Student: A phenylalanine sits exposed on a helix of our target, the RusA family crossover junction endodeoxyribonuclease from Pseudomonadota.

The target sequence is MITFEIPGDPVAKARPRAAMVGGHARLYTPAKTEKYEARVAVFGQQAMAGCPAFTGPVALSVTALFSIPPSWPKKRQAAARAGTELHTKKPDLDNVIKAIKDGLNGIVWADDSQVAVLRECRKAYSDKPRVIVHVESALAQCEGQGELLGALLA

Our 66-residue minibinder starts as MSEKEKVRVFLYMYKNGFIDLDEEIEEALRGMSSEDVLRLAKRYLKRNGLEEKFKANFEEYKSFLQ

Backbone model:
Amino acid sequence: MITFEIPGDPVAKARPRAAMVGGHARLYTPAKTEKYEARVAVFGQQAMAGCPAFTGPVALSVTALFSIPPSWPKKRQAAARAGTELHTKKPDLDNVIKAIKDGLNGIVWADDSQVAVLRECRKAYSDKPRVIVHVESALAQCEGQGELLGALLA
Amino acid sequence: MSEKEKVRVFLYMYKNGFIDLDEEIEEALRGMSSEDVLRLAKRYLKRNGLEEKFKANFEEYKSFLQ
Repeated sequence: MITFEIPGDPVAKARPRAAMVGGHARLYTPAKTEKYEARVAVFGQQAMAGCPAFTGPVALSVTALFSIPPSWPKKRQAAARAGTELHTKKPDLDNVIKAIKDGLNGIVWADDSQVAVLRECRKAYSDKPRVIVHVESALAQCEGQGELLGALLA
Repeated sequence: MSEKEKVRVFLYMYKNGFIDLDEEIEEALRGMSSEDVLRLAKRYLKRNGLEEKFKANFEEYKSFLQ
């Protein structure tokens, strides 16, 4: 299993946009999203430490930590630090998770379809904005559940 | 890959708009093996269909340094 951090404010996966190229509409990913996914890949590669990518199903956890606005009242800033005020603005958590999954393709796994389980995922605040990522194999953790599921399907 | 070659690979990626460089990225890349740096570059170029162009540029550069 691996756990690592991606320093900086979390960035969400933007939807592809259309542009005219050579008289034809083409879909493309905005530059901000592409650059963030490259950043994700750097820290993911560092965390793998030369180990081969996961080959089976994986469980993914993502904690997105946004900057605490300095303009907030001190009481509100304290609530953000304590985790009692969670992040409820854009970007959406699922779009942050999508950016992480796409950024780790070819690094932590071959394809993000291998992410069969999402565990703890949340948006919150921190004085040190970052994304905390945890990846582990889902095979060993599902042995007892796999036996139950196999009995139900028989 | 030497530190000089790692810098040149990331300048190629930066100039093509693939990545923004900051102190945290630079620190992480300096600590990586040459193999891991090449794996990162290859991933991005493969996703954008530029792998053969990068290999040609990088091969020429390596040959010049030998």

Tutor: That is target F43, beside V42 and A38, with charged K35 and R39 nearby. All structures and binding effects here are model predictions, and experiments might disagree. Each mutation changes the binder, and each design is compared with the baseline, the best so far.

Student: Take A28->R, L40->K, R43->F and R47->L. A28 touches target F43, and L40 target A41, V42 and Q45. R43 and R47 hydrogen-bond to target backbone, and R47 pairs with target E37. Tell me whether these mutations affect binding.

Tutor: They seem to: predicted binding weakens greatly, and no reliable pose emerges. Putting charges against a hydrophobic patch while removing polar bonds may explain it.

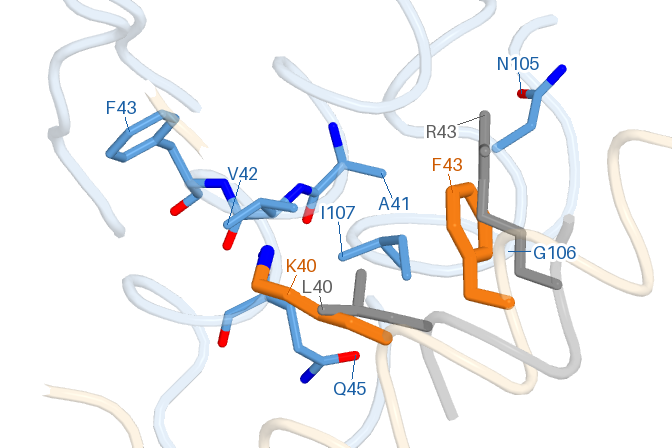
R43->F and L40->K, overlaid on the earlier pose near target V42 and I107, with old side chains gray, new ones orange and the target blue. Each close-up shows one of several predicted models, with close polar atoms joined by dashes; some don't hold up in repeat predictions, and the text doesn't count them.

Student: Next come F18->Y, I25->V, D36->N and Y44->L. F18 grazes the target helix, I25 meets target R39, V42 and F43, D36 target Q45, and Y44 target A38. Do they compromise recognition?

Tutor: No, predicted recognition improves greatly, and this becomes the baseline. Y18, V25 and L44 keep their predecessors' contacts, while N36 hydrogen-bonds to the side chain and backbone of target Q45. An amide can donate bonds that aspartate cannot, which may help, though no mutation is isolated.

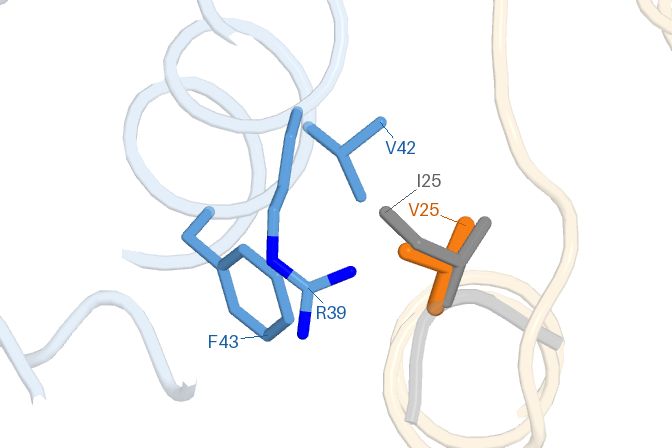
I25->V beside target R39, V42 and F43.

Student: Binder I19 and L44 both rest on target A38. Do I19->T and L44->M weaken binding?

Tutor: Yes, sharply, in the prediction. T19 only skims the target, M44 reaches target A38 and A41, and binder R47 loses its salt bridge to target E37. Smaller, polar threonine probably covers the alanine poorly.

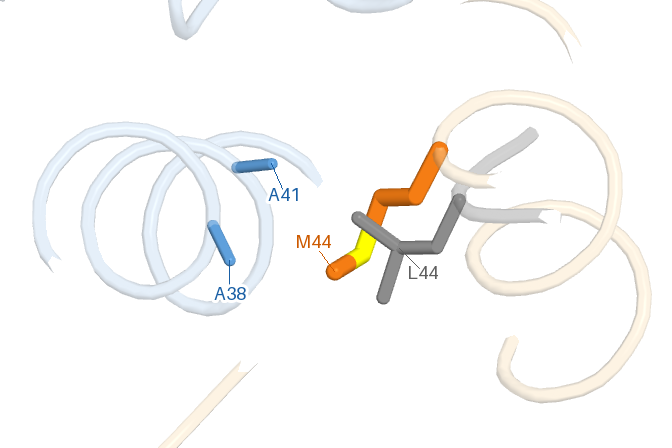
L44->M with target A38 and A41.

Student: Are L40->I and L44->W deleterious? Binder L40 spans target A41, V42 and Q45, and L44 covers A38.

Tutor: Yes, they are predicted to be very deleterious. I40 misses target A41, and W44 leaves A38, merely brushing E34. The indole may be too bulky to settle there.

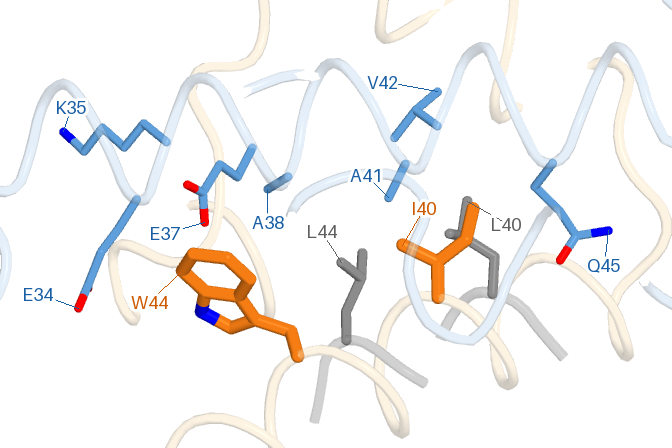
L40->I and L44->W near target E34, A38, A41 and V42.

Student: If we swap in I19->Q and A28->L, which face target A38 and F43 respectively, does the binder hold on differently?

Tutor: Yes, its predicted hold is much poorer, with no dependable pose. Glutamine may be too polar for its spot, or leucine too large.

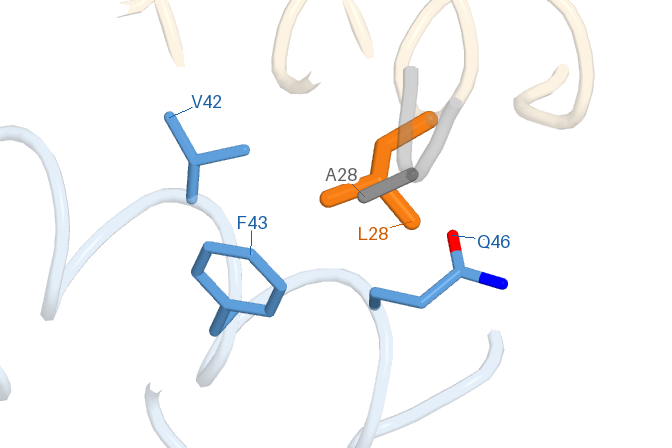
A28->L near target V42, F43 and Q46.

Student: Binder R43 now lies against target G106 and I107, while F64 has no lasting target contact. How do R43->L and F64->V alter recognition?

Tutor: Predicted recognition improves, so both join the baseline. L43 keeps those neighbours, and V64 stays clear. Binder R47 gains a bond to the backbone of target N105 but loses the E37 salt bridge. Leucine plausibly suits the nonpolar I107, although V64 could contribute indirectly.

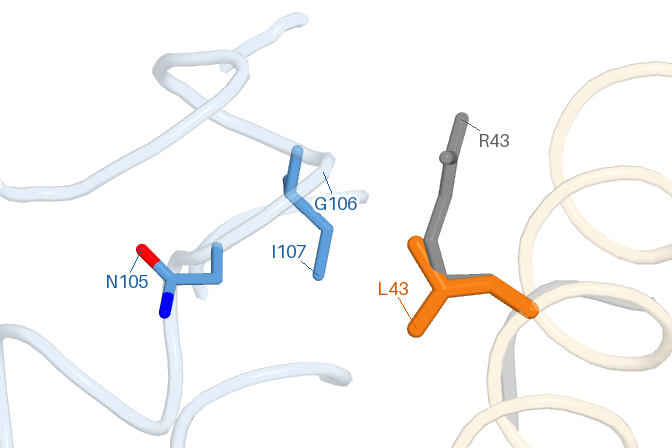
R43->L beside target N105, G106 and I107.

Student: Consider D20->H, E24->Y, V25->E and M32->N. On the target, the old residues respectively pair with K35, touch P7, cover R39, V42 and F43, and meet Q45 and Q46. Tell me whether binding changes.

Tutor: It seems to: predicted binding is far weaker, and the binder cannot be placed reliably. Losing a salt bridge and pushing a carboxylate into the hydrophobic centre are both plausible causes.

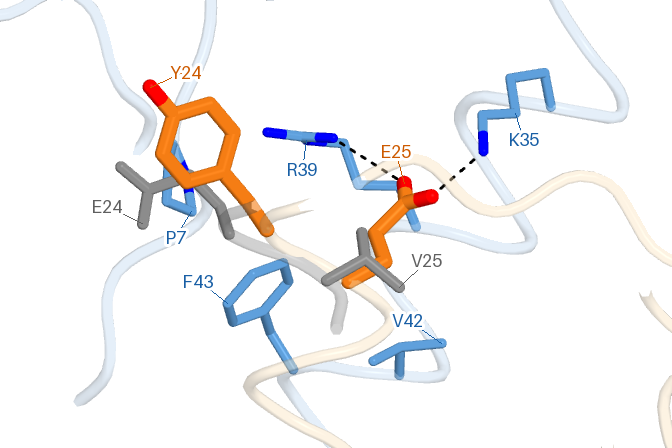
V25->E and E24->Y near target P7, R39, V42 and F43.

Student: Do G17->A, Y18->W, N36->R and L43->Q compromise recognition? Binder G17 and Y18 skim target K35, N36 bonds to target Q45, and L43 meets target G106 and I107.

Tutor: Yes, predicted recognition suffers badly. R36 touches target Q45 and G50 without the hydrogen bonds, while the others keep their neighbours. Those missing bonds, or a polar glutamine against I107, could be responsible.

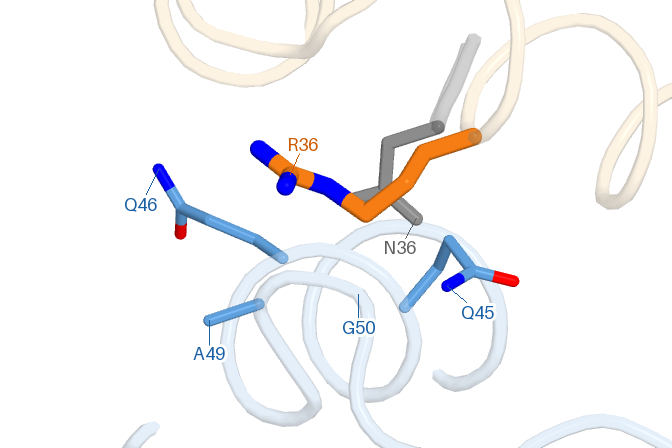
N36->R near target Q45 and G50.

Student: Binder M32 lies along target Q45 and Q46, and E59 makes no persistent contact. Do M32->L and E59->P weaken binding?

Tutor: No, predicted binding looks about the same, and the baseline stays. L32 keeps both neighbours and P59 remains away. Binder N36 loses its bonds to Q45, so those bonds alone may not be decisive.

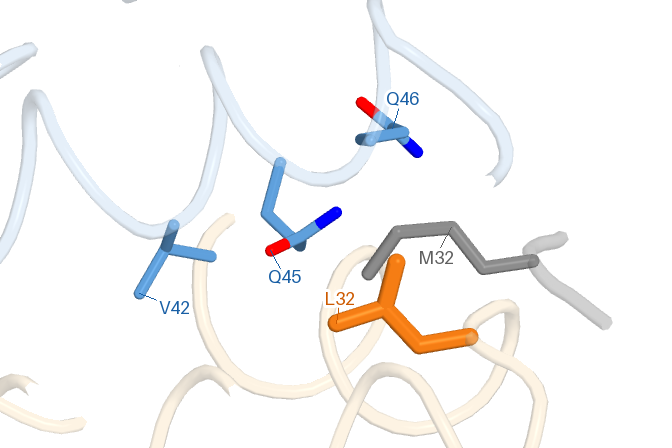
M32->L beside target V42, Q45 and Q46.

Student: Is M32->L deleterious when paired with I19->L, at the binder's contact with target A38?

Tutor: Yes, the pair is predicted to be deleterious. Both leucines keep the old contacts, and N36 again loses its bonds. Since the previous design tolerates L32, suspicion falls on L19, whose different branching may fit less well.

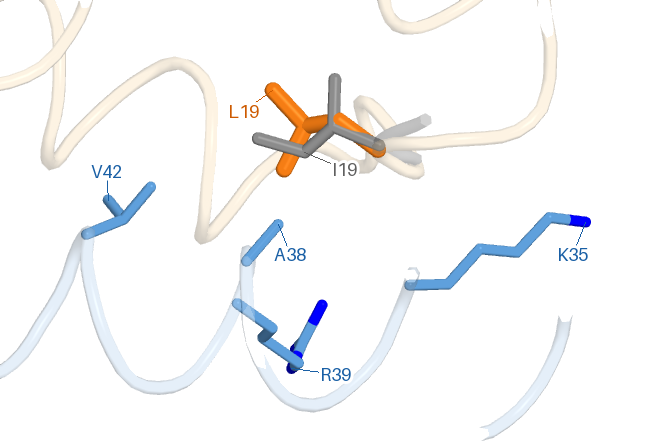
I19->L near target K35, A38 and V42.

Student: If we swap in L29->E and L44->M, replacing leucines on target V42 and A38, does the hold change?

Tutor: Yes, the modelled binder holds on far less well and finds no trustworthy pose. A charge against valine is probably costly, though M44 appears in an earlier losing design too.

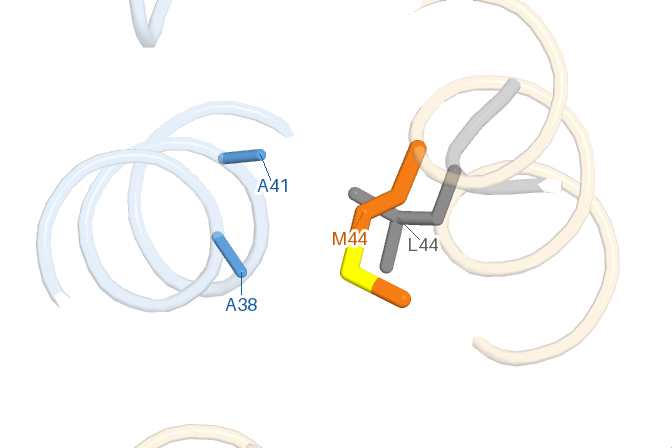
L44->M overlaid on the earlier pose beside target A38 and A41.

Student: How do Y18->Q, D22->E, E24->Q and R39->K alter recognition? Y18 grazes the target helix, D22 pairs with target R39, E24 touches target P7, and the binder's own R39 bonds to the backbone of target G50.

Tutor: Predicted recognition worsens greatly. E22 keeps the salt bridge, but Q18 and K39 have no lasting contact, and Q24 only brushes the target. Binder I19 also slips off A38, suggesting that small losses add up.

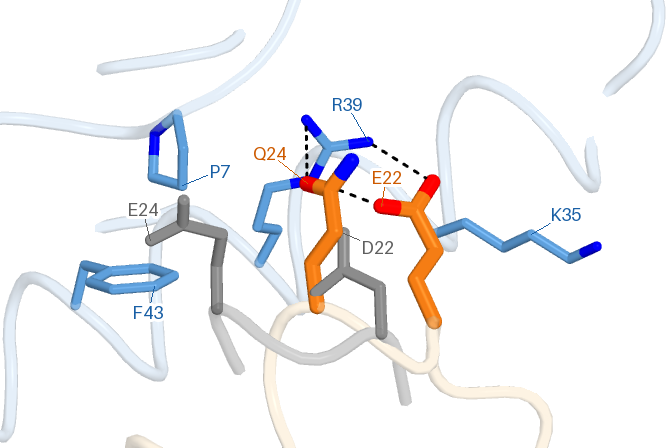
E24->Q and D22->E near target P7, K35, R39 and F43.

Student: Binder E24 touches target P7, and R47 bonds to the backbone of target G103 and N105. Tell me whether E24->L and R47->K affect binding.

Tutor: They seem to: predicted binding falls steeply, leaving no credible pose. Lysine may fail to reproduce arginine's spread of hydrogen bonds, and leucine removes an acid near target R39.

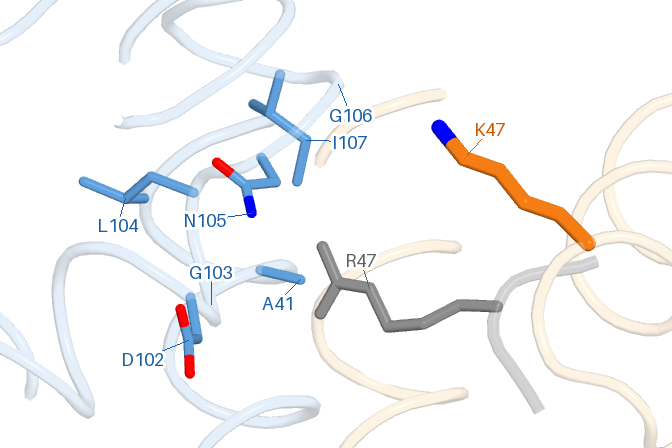
R47->K overlaid on the earlier pose near target G103 and N105.

Student: Do E24->G, A28->E, R39->E and L43->A compromise recognition? The old residues meet target P7, F43, G50 and the G106–I107 pair, respectively.

Tutor: Yes, severely, according to the prediction. G24 leaves P7, E39 lacks the bond to G50, and A43 touches only I107. E28 lies against target V42, F43 and Q46, probably a poor setting for a charge.

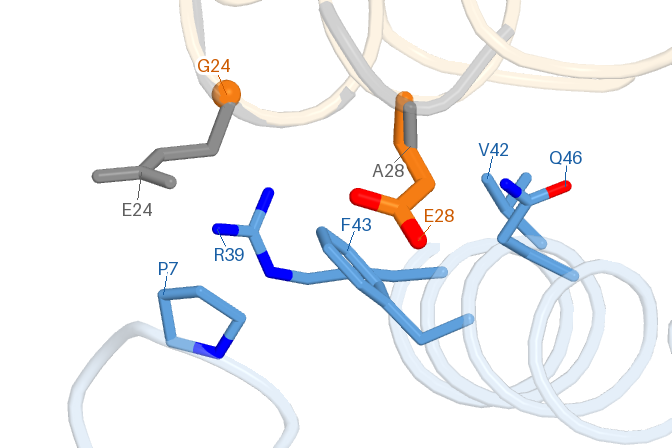
A28->E and E24->G near target P7, V42, F43 and Q46.

Student: Binder N36 bonds to target Q45, and L44 covers target A38. Do N36->L and L44->V weaken binding?

Tutor: Yes, predicted binding drops a long way. L36 trades Q45 for target G50, while V44 still touches A38. Leucine's side chain cannot hydrogen-bond, and shorter valine may fill the space less well.

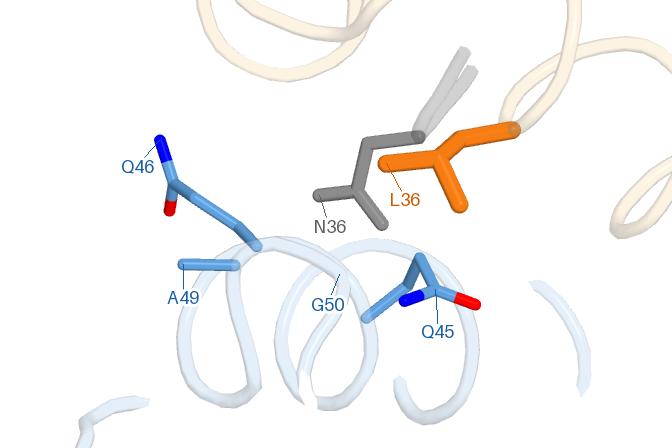
N36->L near target Q45 and G50.

Student: Are D22->P and L40->I deleterious? Binder D22 pairs with target R39, and L40 spans target A41, V42 and Q45.

Tutor: Yes, the prediction is worse. P22 loses the salt bridge, I40 again misses A41, and binder N36 loses its bonds to Q45. Both charge pairing and leucine's reach may matter.

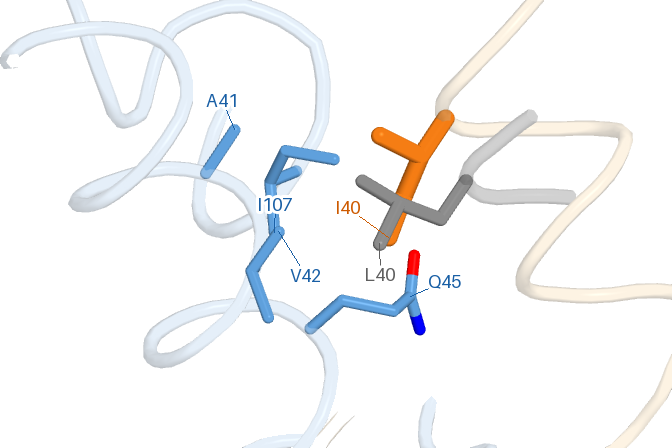
L40->I near target A41, V42 and Q45.

Student: Binder K6 has no regular target contact, and L43 meets target G106 and I107. If we swap in K6->A and L43->I, does the hold change?

Tutor: Yes, it is predicted to hold on better, and both enter the baseline. I43 touches only I107, and A6 stays clear, so contacts don't explain the gain. Alanine might stabilise the binder's first helix.

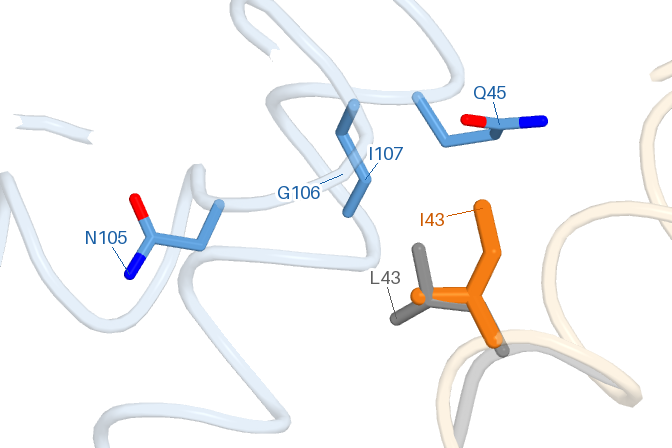
L43->I near target G106 and I107.

Student: How do Y18->W, I19->L, E24->Y and L44->N alter recognition? Binder Y18 skims the target helix, I19 and L44 cover target A38, and E24 touches target P7 and now pairs with target R39.

Tutor: Predicted recognition is far worse, with no convincing pose. Losing that acid and placing a polar group against A38 could each contribute.

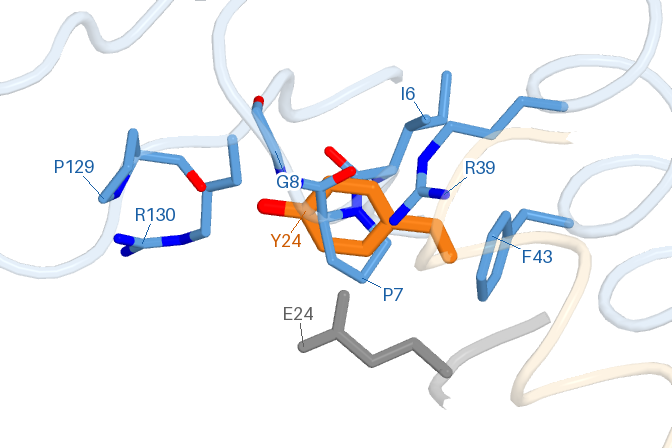
E24->Y overlaid on the earlier pose near target P7, R39 and F43.

Student: Which design is best overall?

Tutor: The one carrying K6->A, F18->Y, I25->V, D36->N, R43->I, Y44->L and F64->V. It has a confidently modelled interface and is predicted to bind far better than the start.

Its sequence is MSEKEAVRVFLYMYKNGYIDLDEEVEEALRGMSSENVLRLAKILLKRNGLEEKFKANFEEYKSVLQ

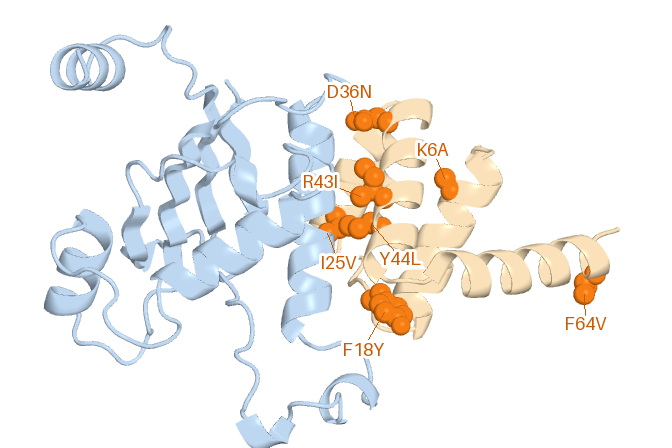
The final complex, with the target pale blue, the binder pale orange and side chains that differ from the start as orange spheres.

Student: What does this target want from a binder?

Tutor: The predictions favor modestly sized nonpolar side chains along the target helix: binder I19 and L44 on A38, V25, A28 and L29 over V42 and F43, and L40 reaching A41. Binder position 43 does best with isoleucine or leucine against target I107.

Around that core, they favor acids at binder positions 20, 22 and 24 facing target K35 and R39, asparagine at 36 for target Q45, and arginine at 47 for the backbone around target G103 and N105. Position 32 appears to accept methionine or leucine.

Most mutations come in groups, so individual blame is uncertain, but the predictions argue against charged or polar groups in the core, bulky rings at binder position 44, and giving up the acids or R47.